Researcher: The target is the ribonuclease VapC from Actinomycetes: MSSALLDTSALINAVDADAVEELPFDRLFISSLSYAELRLGLVTARDVRTLRQRSRRIESIERSFGRGLPFDDACALEYEQLVQLSVDHGLSARSHTVDRMIAAVAVAHEIPLVTSNGSDVRGLESVLDIVVL

The starting design is a 72-residue minibinder: RRYLIIMHVPAEHFERYGALLEDFAARLTARAGPGVRYVVRPSPNPDDGTVTIRLYRRGADDDDDDDAAAAR

Where do they meet?

Modeller: The binder's first strand pairs with the target's strand at Ile130 to Val132, following an Asp129-containing loop. The binder's first helix covers the target's Glu22 to Phe25 and Pro112. All structures and binding effects here are computed, not measured. Each step is compared with the reference, the best design so far.

Researcher: The binder's helical Phe24 rests on the target's Glu22, Leu23 and Pro24. What does Phe24Tyr do?

Modeller: Predicted affinity falls. Tyrosine hydrogen-bonds to Glu22's backbone and keeps Pro24, but loses Leu23, while the binder's Leu21 leaves Pro24. The added hydroxyl may disturb the helix's fit.

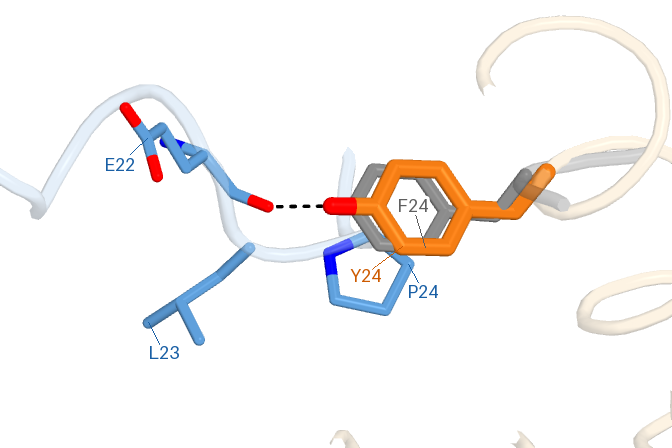
Phe24Tyr beside the target's Glu22, Leu23 and Pro24, with the old side chain gray, the new orange and target residues blue. Each close-up shows one of several predicted models, with close polar atoms joined by dashes; the description keeps to bonds found in a majority of the models.

Researcher: And Ile6His, where the binder's strand makes a backbone hydrogen bond with the target's Val132?

Modeller: There is a large fall in predicted affinity. Histidine keeps the bond and touches Val132, but the binder's His8 loses its packing against the target's Ile130. Branched isoleucine may support the strand better.

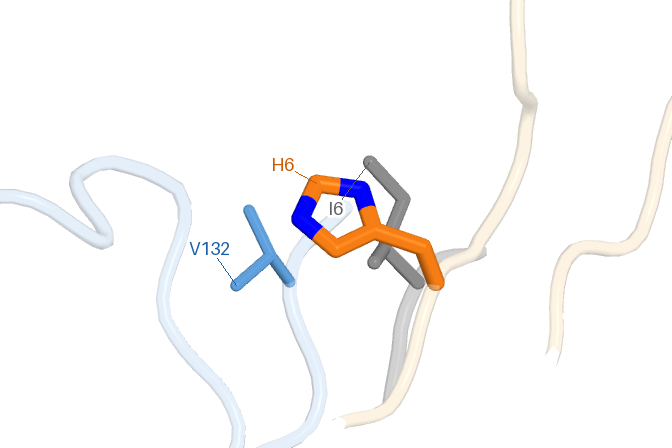
Ile6His with the target's Val132.

Researcher: The binder's helical Tyr17 contacts the target's Pro112 and Asp129, hydrogen-bonding to the latter. What about Tyr17Phe?

Modeller: Predicted affinity rises, making this the reference. The bond goes, but the ring keeps both neighbours. The binder's Pro10, His13 and Thr50 gain packing against the target's Ser126, Asp129 and Glu125 respectively, suggesting a subtle resettling.

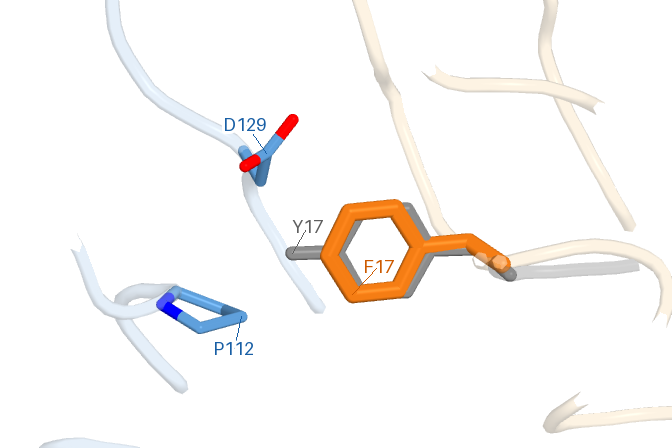
Tyr17Phe with the target's Pro112 and Asp129.

Researcher: What about His8Leu/Phe17Lys/Phe24Val? On the target, His8 touches Glu125 and Ile130, Phe17 touches Pro112 and Asp129, and Phe24 touches Leu23 and Pro24.

Modeller: Predicted affinity falls sharply, and no reliable binding arrangement emerges. Removing three rings probably strips away too much packing, though their effects can't be separated.

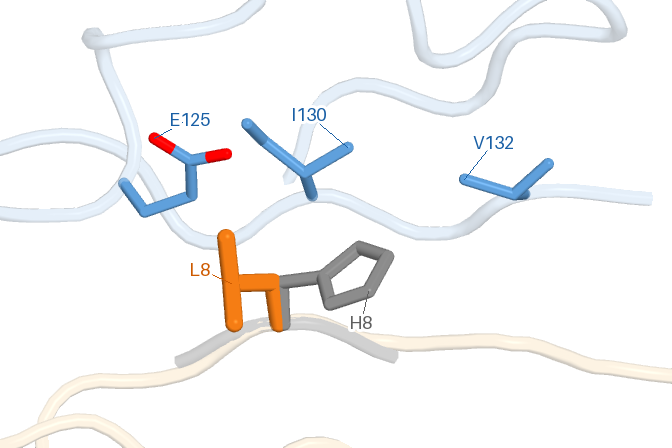
His8Leu laid onto the earlier design's pose, near the target's Glu125, Ile130 and Val132.

Researcher: And Ile5Ala/Leu20Val/Phe24Tyr? All three old residues meet the target's Pro24; Leu20 also reaches its Phe25, and Phe24 its Leu23.

Modeller: The fall in predicted affinity is steep, leaving the binder's placement uncertain. Two shortened side chains plausibly hollow out the hydrophobic cluster around Pro24, and the tyrosine was already unfavorable alone.

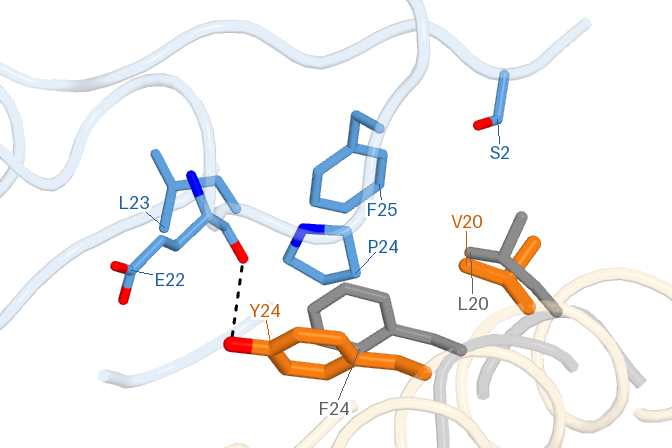
Phe24Tyr and Leu20Val with the target's Ser2 and Glu22 to Phe25.

Researcher: How about Ile5Leu/His8Tyr/Asp47Glu? In the strand, Ile5 touches the target's Pro24, and His8 its Glu125 and Ile130. Asp47, in a loop, has no lasting target contact.

Modeller: Predicted affinity rises, and all three changes enter the reference. Leu5 additionally reaches the target's Val131 and Leu133, while Tyr8 adds its Val132 and retains the backbone bond to Ile130. Glu47 stays uninvolved. Broader hydrophobic coverage is the likely reason, though no change is isolated.

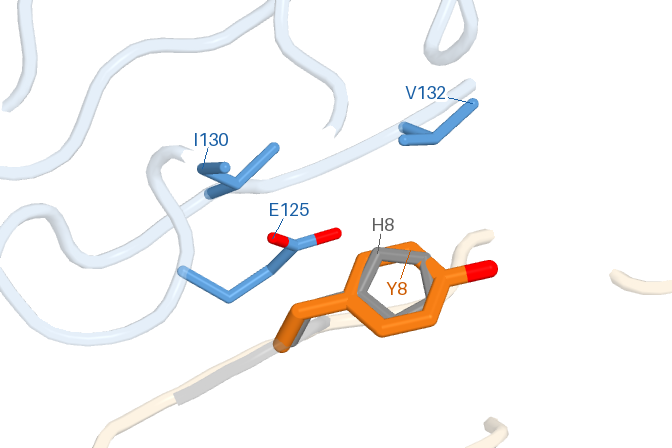
His8Tyr with the target's Glu125, Ile130 and Val132.

Researcher: The binder's helical Leu21 leans on the target's Pro24. What follows from Leu21Asp?

Modeller: A large fall in predicted affinity, with no dependable pose. Burying a carboxylate against proline is probably costly, and aspartate also suits helices poorly.

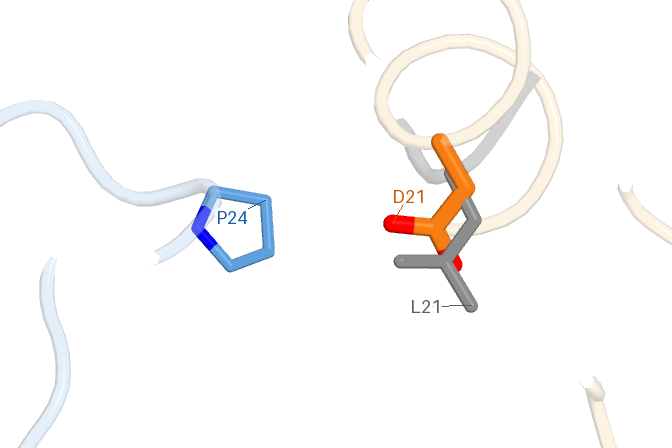
Leu21Asp with the target's Pro24.

Researcher: Pro10, in the binder's strand, only grazes the target's Glu125, Ser126, Leu128 and Asp129. What does Pro10Arg do?

Modeller: Predicted affinity rises, so arginine joins the reference. It lies against the target's Ser126 and Val127, hydrogen-bonds to Val127's backbone and forms a salt bridge with Asp129. Its own backbone also bonds to Asp129; proline lacks the amide hydrogen for such donation. This acidic loop seems to suit a positive hydrogen-bond donor. The binder's Leu20 also gains the target's Ser2.

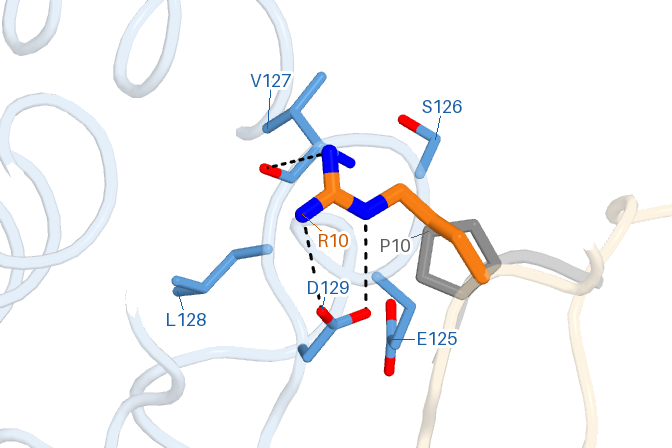
Pro10Arg with the target's Glu125 to Asp129.

Researcher: And Leu5Ile/Tyr8His/Arg10Pro? On the target, Leu5 covers Pro24, Val131 and Leu133; Tyr8 covers Glu125, Ile130 and Val132; Arg10 engages Ser126, Val127 and Asp129.

Modeller: Here predicted affinity falls. Ile5 keeps only Pro24, His8 loses Val132, and Pro10 merely brushes the loop. That fits the earlier gains being undone, without apportioning the loss.

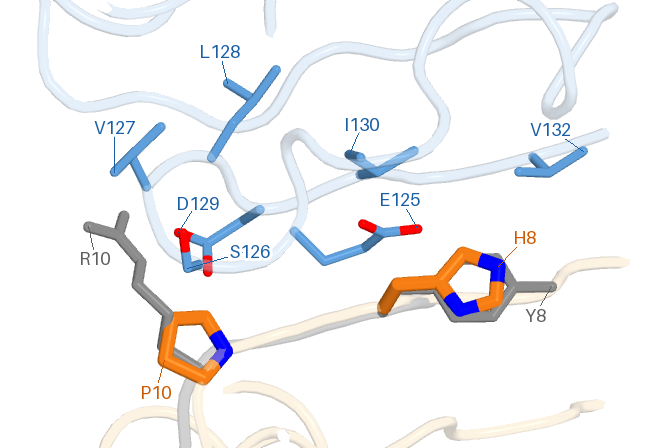
Tyr8His and Arg10Pro with the target's Glu125 to Ile130 and Val132.

Researcher: The binder's Ile6 has its backbone bond to the target's Val132. What about Ile6Val?

Modeller: Predicted affinity holds about level, and the reference stands. The bond persists. Valine, unlike histidine, shares isoleucine's strand-favoring branched shape, which may be what counts.

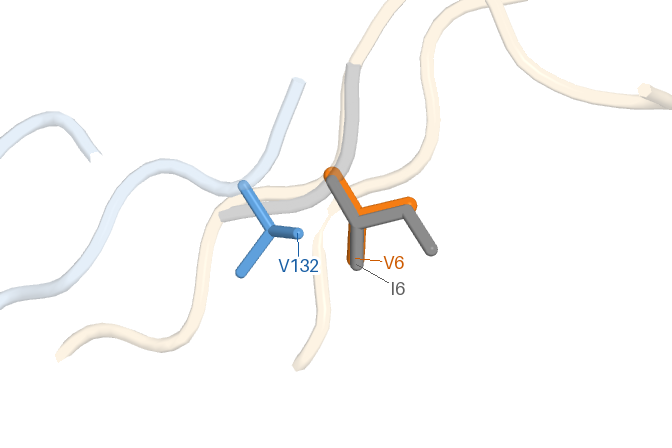
Ile6Val with the target's Val132.

Researcher: How does Tyr8Leu/Phe17Tyr/Phe24Ile fare? On the target, Tyr8 meets Glu125, Ile130 and Val132, Phe17 meets Pro112 and Asp129, and Phe24 spans Glu22 to Pro24.

Modeller: Predicted affinity falls a long way. Leu8 keeps its backbone bond but packs only against Glu125, and Ile24 only against Pro24. Tyr17 bonds to Asp129, while the binder's Arg31 loses a salt bridge with Glu22. The lost ring surfaces may be jointly responsible.

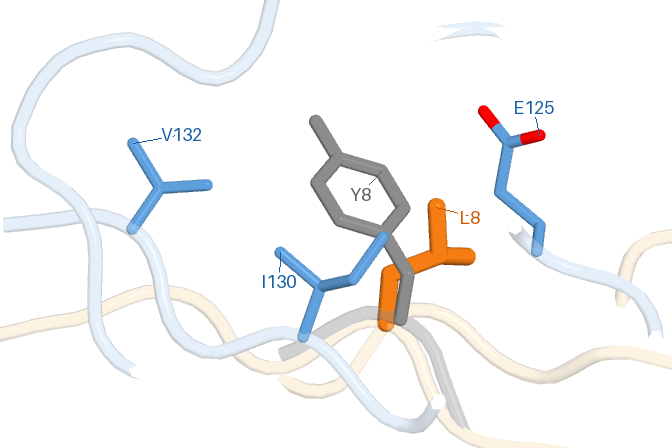
Tyr8Leu with the target's Glu125, Ile130 and Val132.

Researcher: And Phe24His, replacing the ring across the target's Glu22, Leu23 and Pro24?

Modeller: Predicted affinity barely moves, so phenylalanine stays. Histidine bonds to Glu22's backbone and touches Pro24, just as tyrosine did, so those contacts don't explain their different outcomes. Its smaller ring may fit more easily.

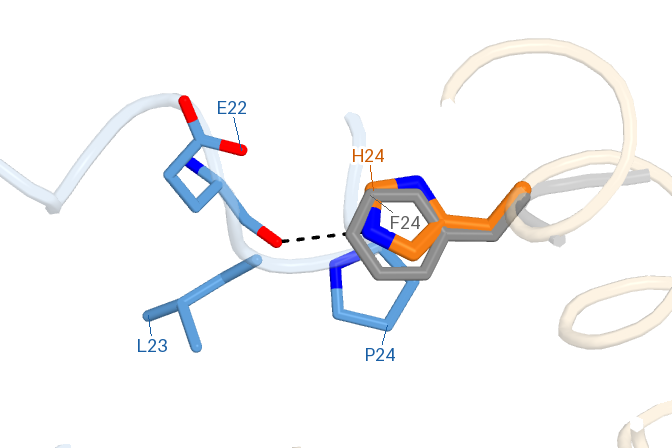
Phe24His with the target's Glu22, Leu23 and Pro24.

Researcher: The binder's helical His13 touches and hydrogen-bonds to the target's Asp129. What about His13Asn?

Modeller: Predicted affinity is essentially unchanged, and histidine stays. Asparagine preserves both interactions, suggesting that a modest polar donor suffices.

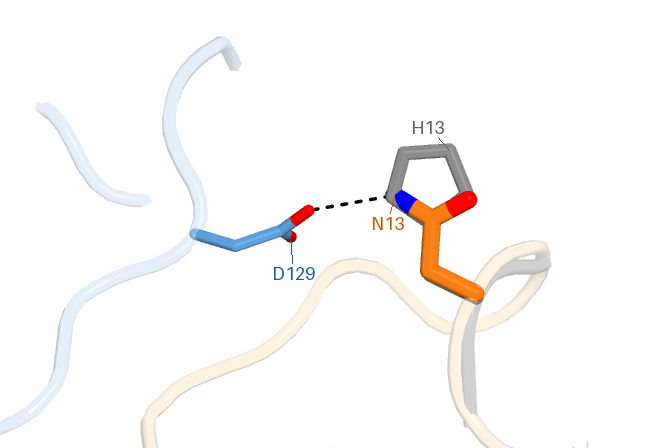
His13Asn with the target's Asp129.

Researcher: What does Phe17Tyr do alone, where the ring meets the target's Pro112 and Asp129?

Modeller: It leaves predicted affinity about the same, and isn't carried forward. Tyrosine touches only Pro112, which the binder's Met7 now reaches too. Phenylalanine's earlier advantage apparently depends on the surrounding sequence.

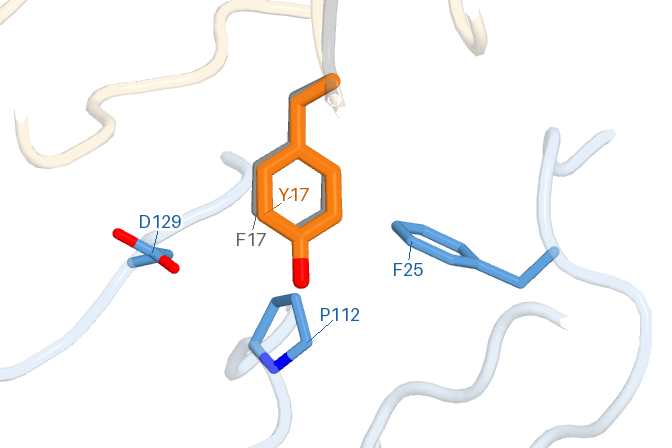
Phe17Tyr with the target's Phe25, Pro112 and Asp129.

Researcher: And Arg10Lys/Leu20Ala/Phe24Trp? On the target, Arg10 engages Ser126, Val127 and Asp129, Leu20 touches Ser2, Pro24 and Phe25, and Phe24 covers Glu22 to Pro24.

Modeller: Predicted affinity falls heavily. Lys10 keeps only Val127 packing and its backbone bond to Asp129. Ala20 touches just the target's Met1, Trp24 just Pro24, and the binder's Leu21 loses Pro24. Both patches appear weakened, so no single change takes the blame.

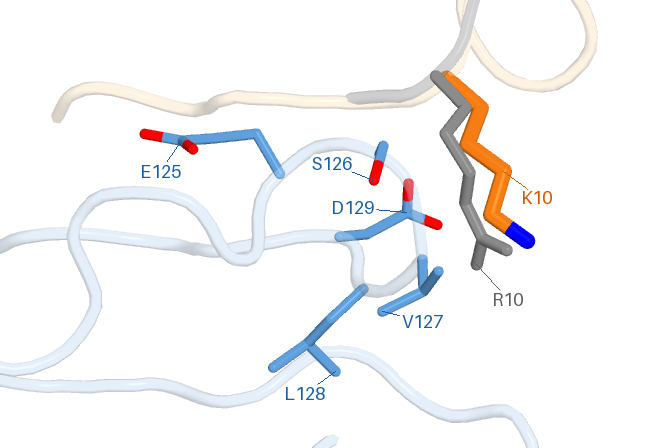
Arg10Lys with the target's Glu125 to Asp129.

Researcher: The binder's helical Leu28 scarcely reaches the target's Glu22. What about Leu28Lys?

Modeller: Predicted affinity stays roughly level, so the reference is kept. Lysine forms a salt bridge with Glu22 as the binder's Arg31 loses its own, probably an even trade.

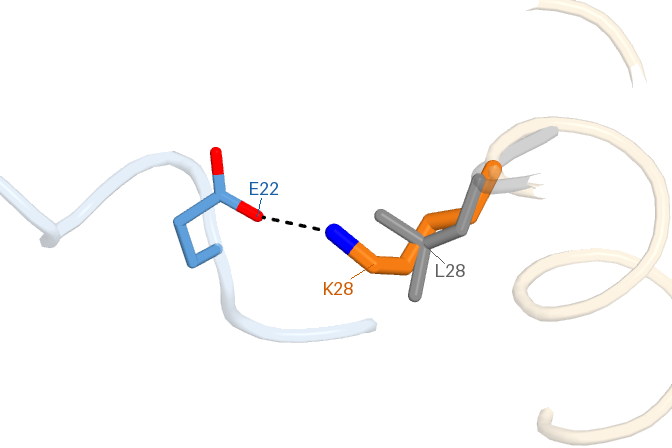
Leu28Lys with the target's Glu22.

Researcher: Which design is best overall?

Modeller: The one carrying Ile5Leu/His8Tyr/Pro10Arg/Tyr17Phe/Asp47Glu, with predicted affinity far above the start and a confidently modelled interface: RRYLLIMYVRAEHFERFGALLEDFAARLTARAGPGVRYVVRPSPNPEDGTVTIRLYRRGADDDDDDDAAAAR

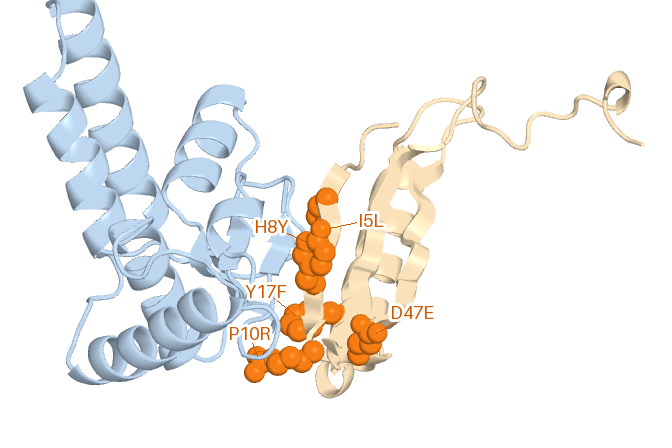
The final complex, with the target pale blue, the binder pale orange and side chains that differ from the start as orange spheres.

Researcher: What does this target want from a binder?

Modeller: The predictions favor a strand pairing with the target's Ile130 and Val132 through binder positions 8 and 6, with isoleucine or valine at 6 and, as a pair, leucine at 5 and tyrosine at 8. For the target's Asp129 loop, they favor arginine at 10 and histidine or asparagine at 13. On the helix, they favor an aromatic ring at 17 against the target's Pro112, and leucines at 20 and 21 with phenylalanine or histidine at 24 around its Pro24. They disfavor histidine at 6, proline at 10, aspartate at 21, tyrosine at 24, and shrinking several packing side chains together.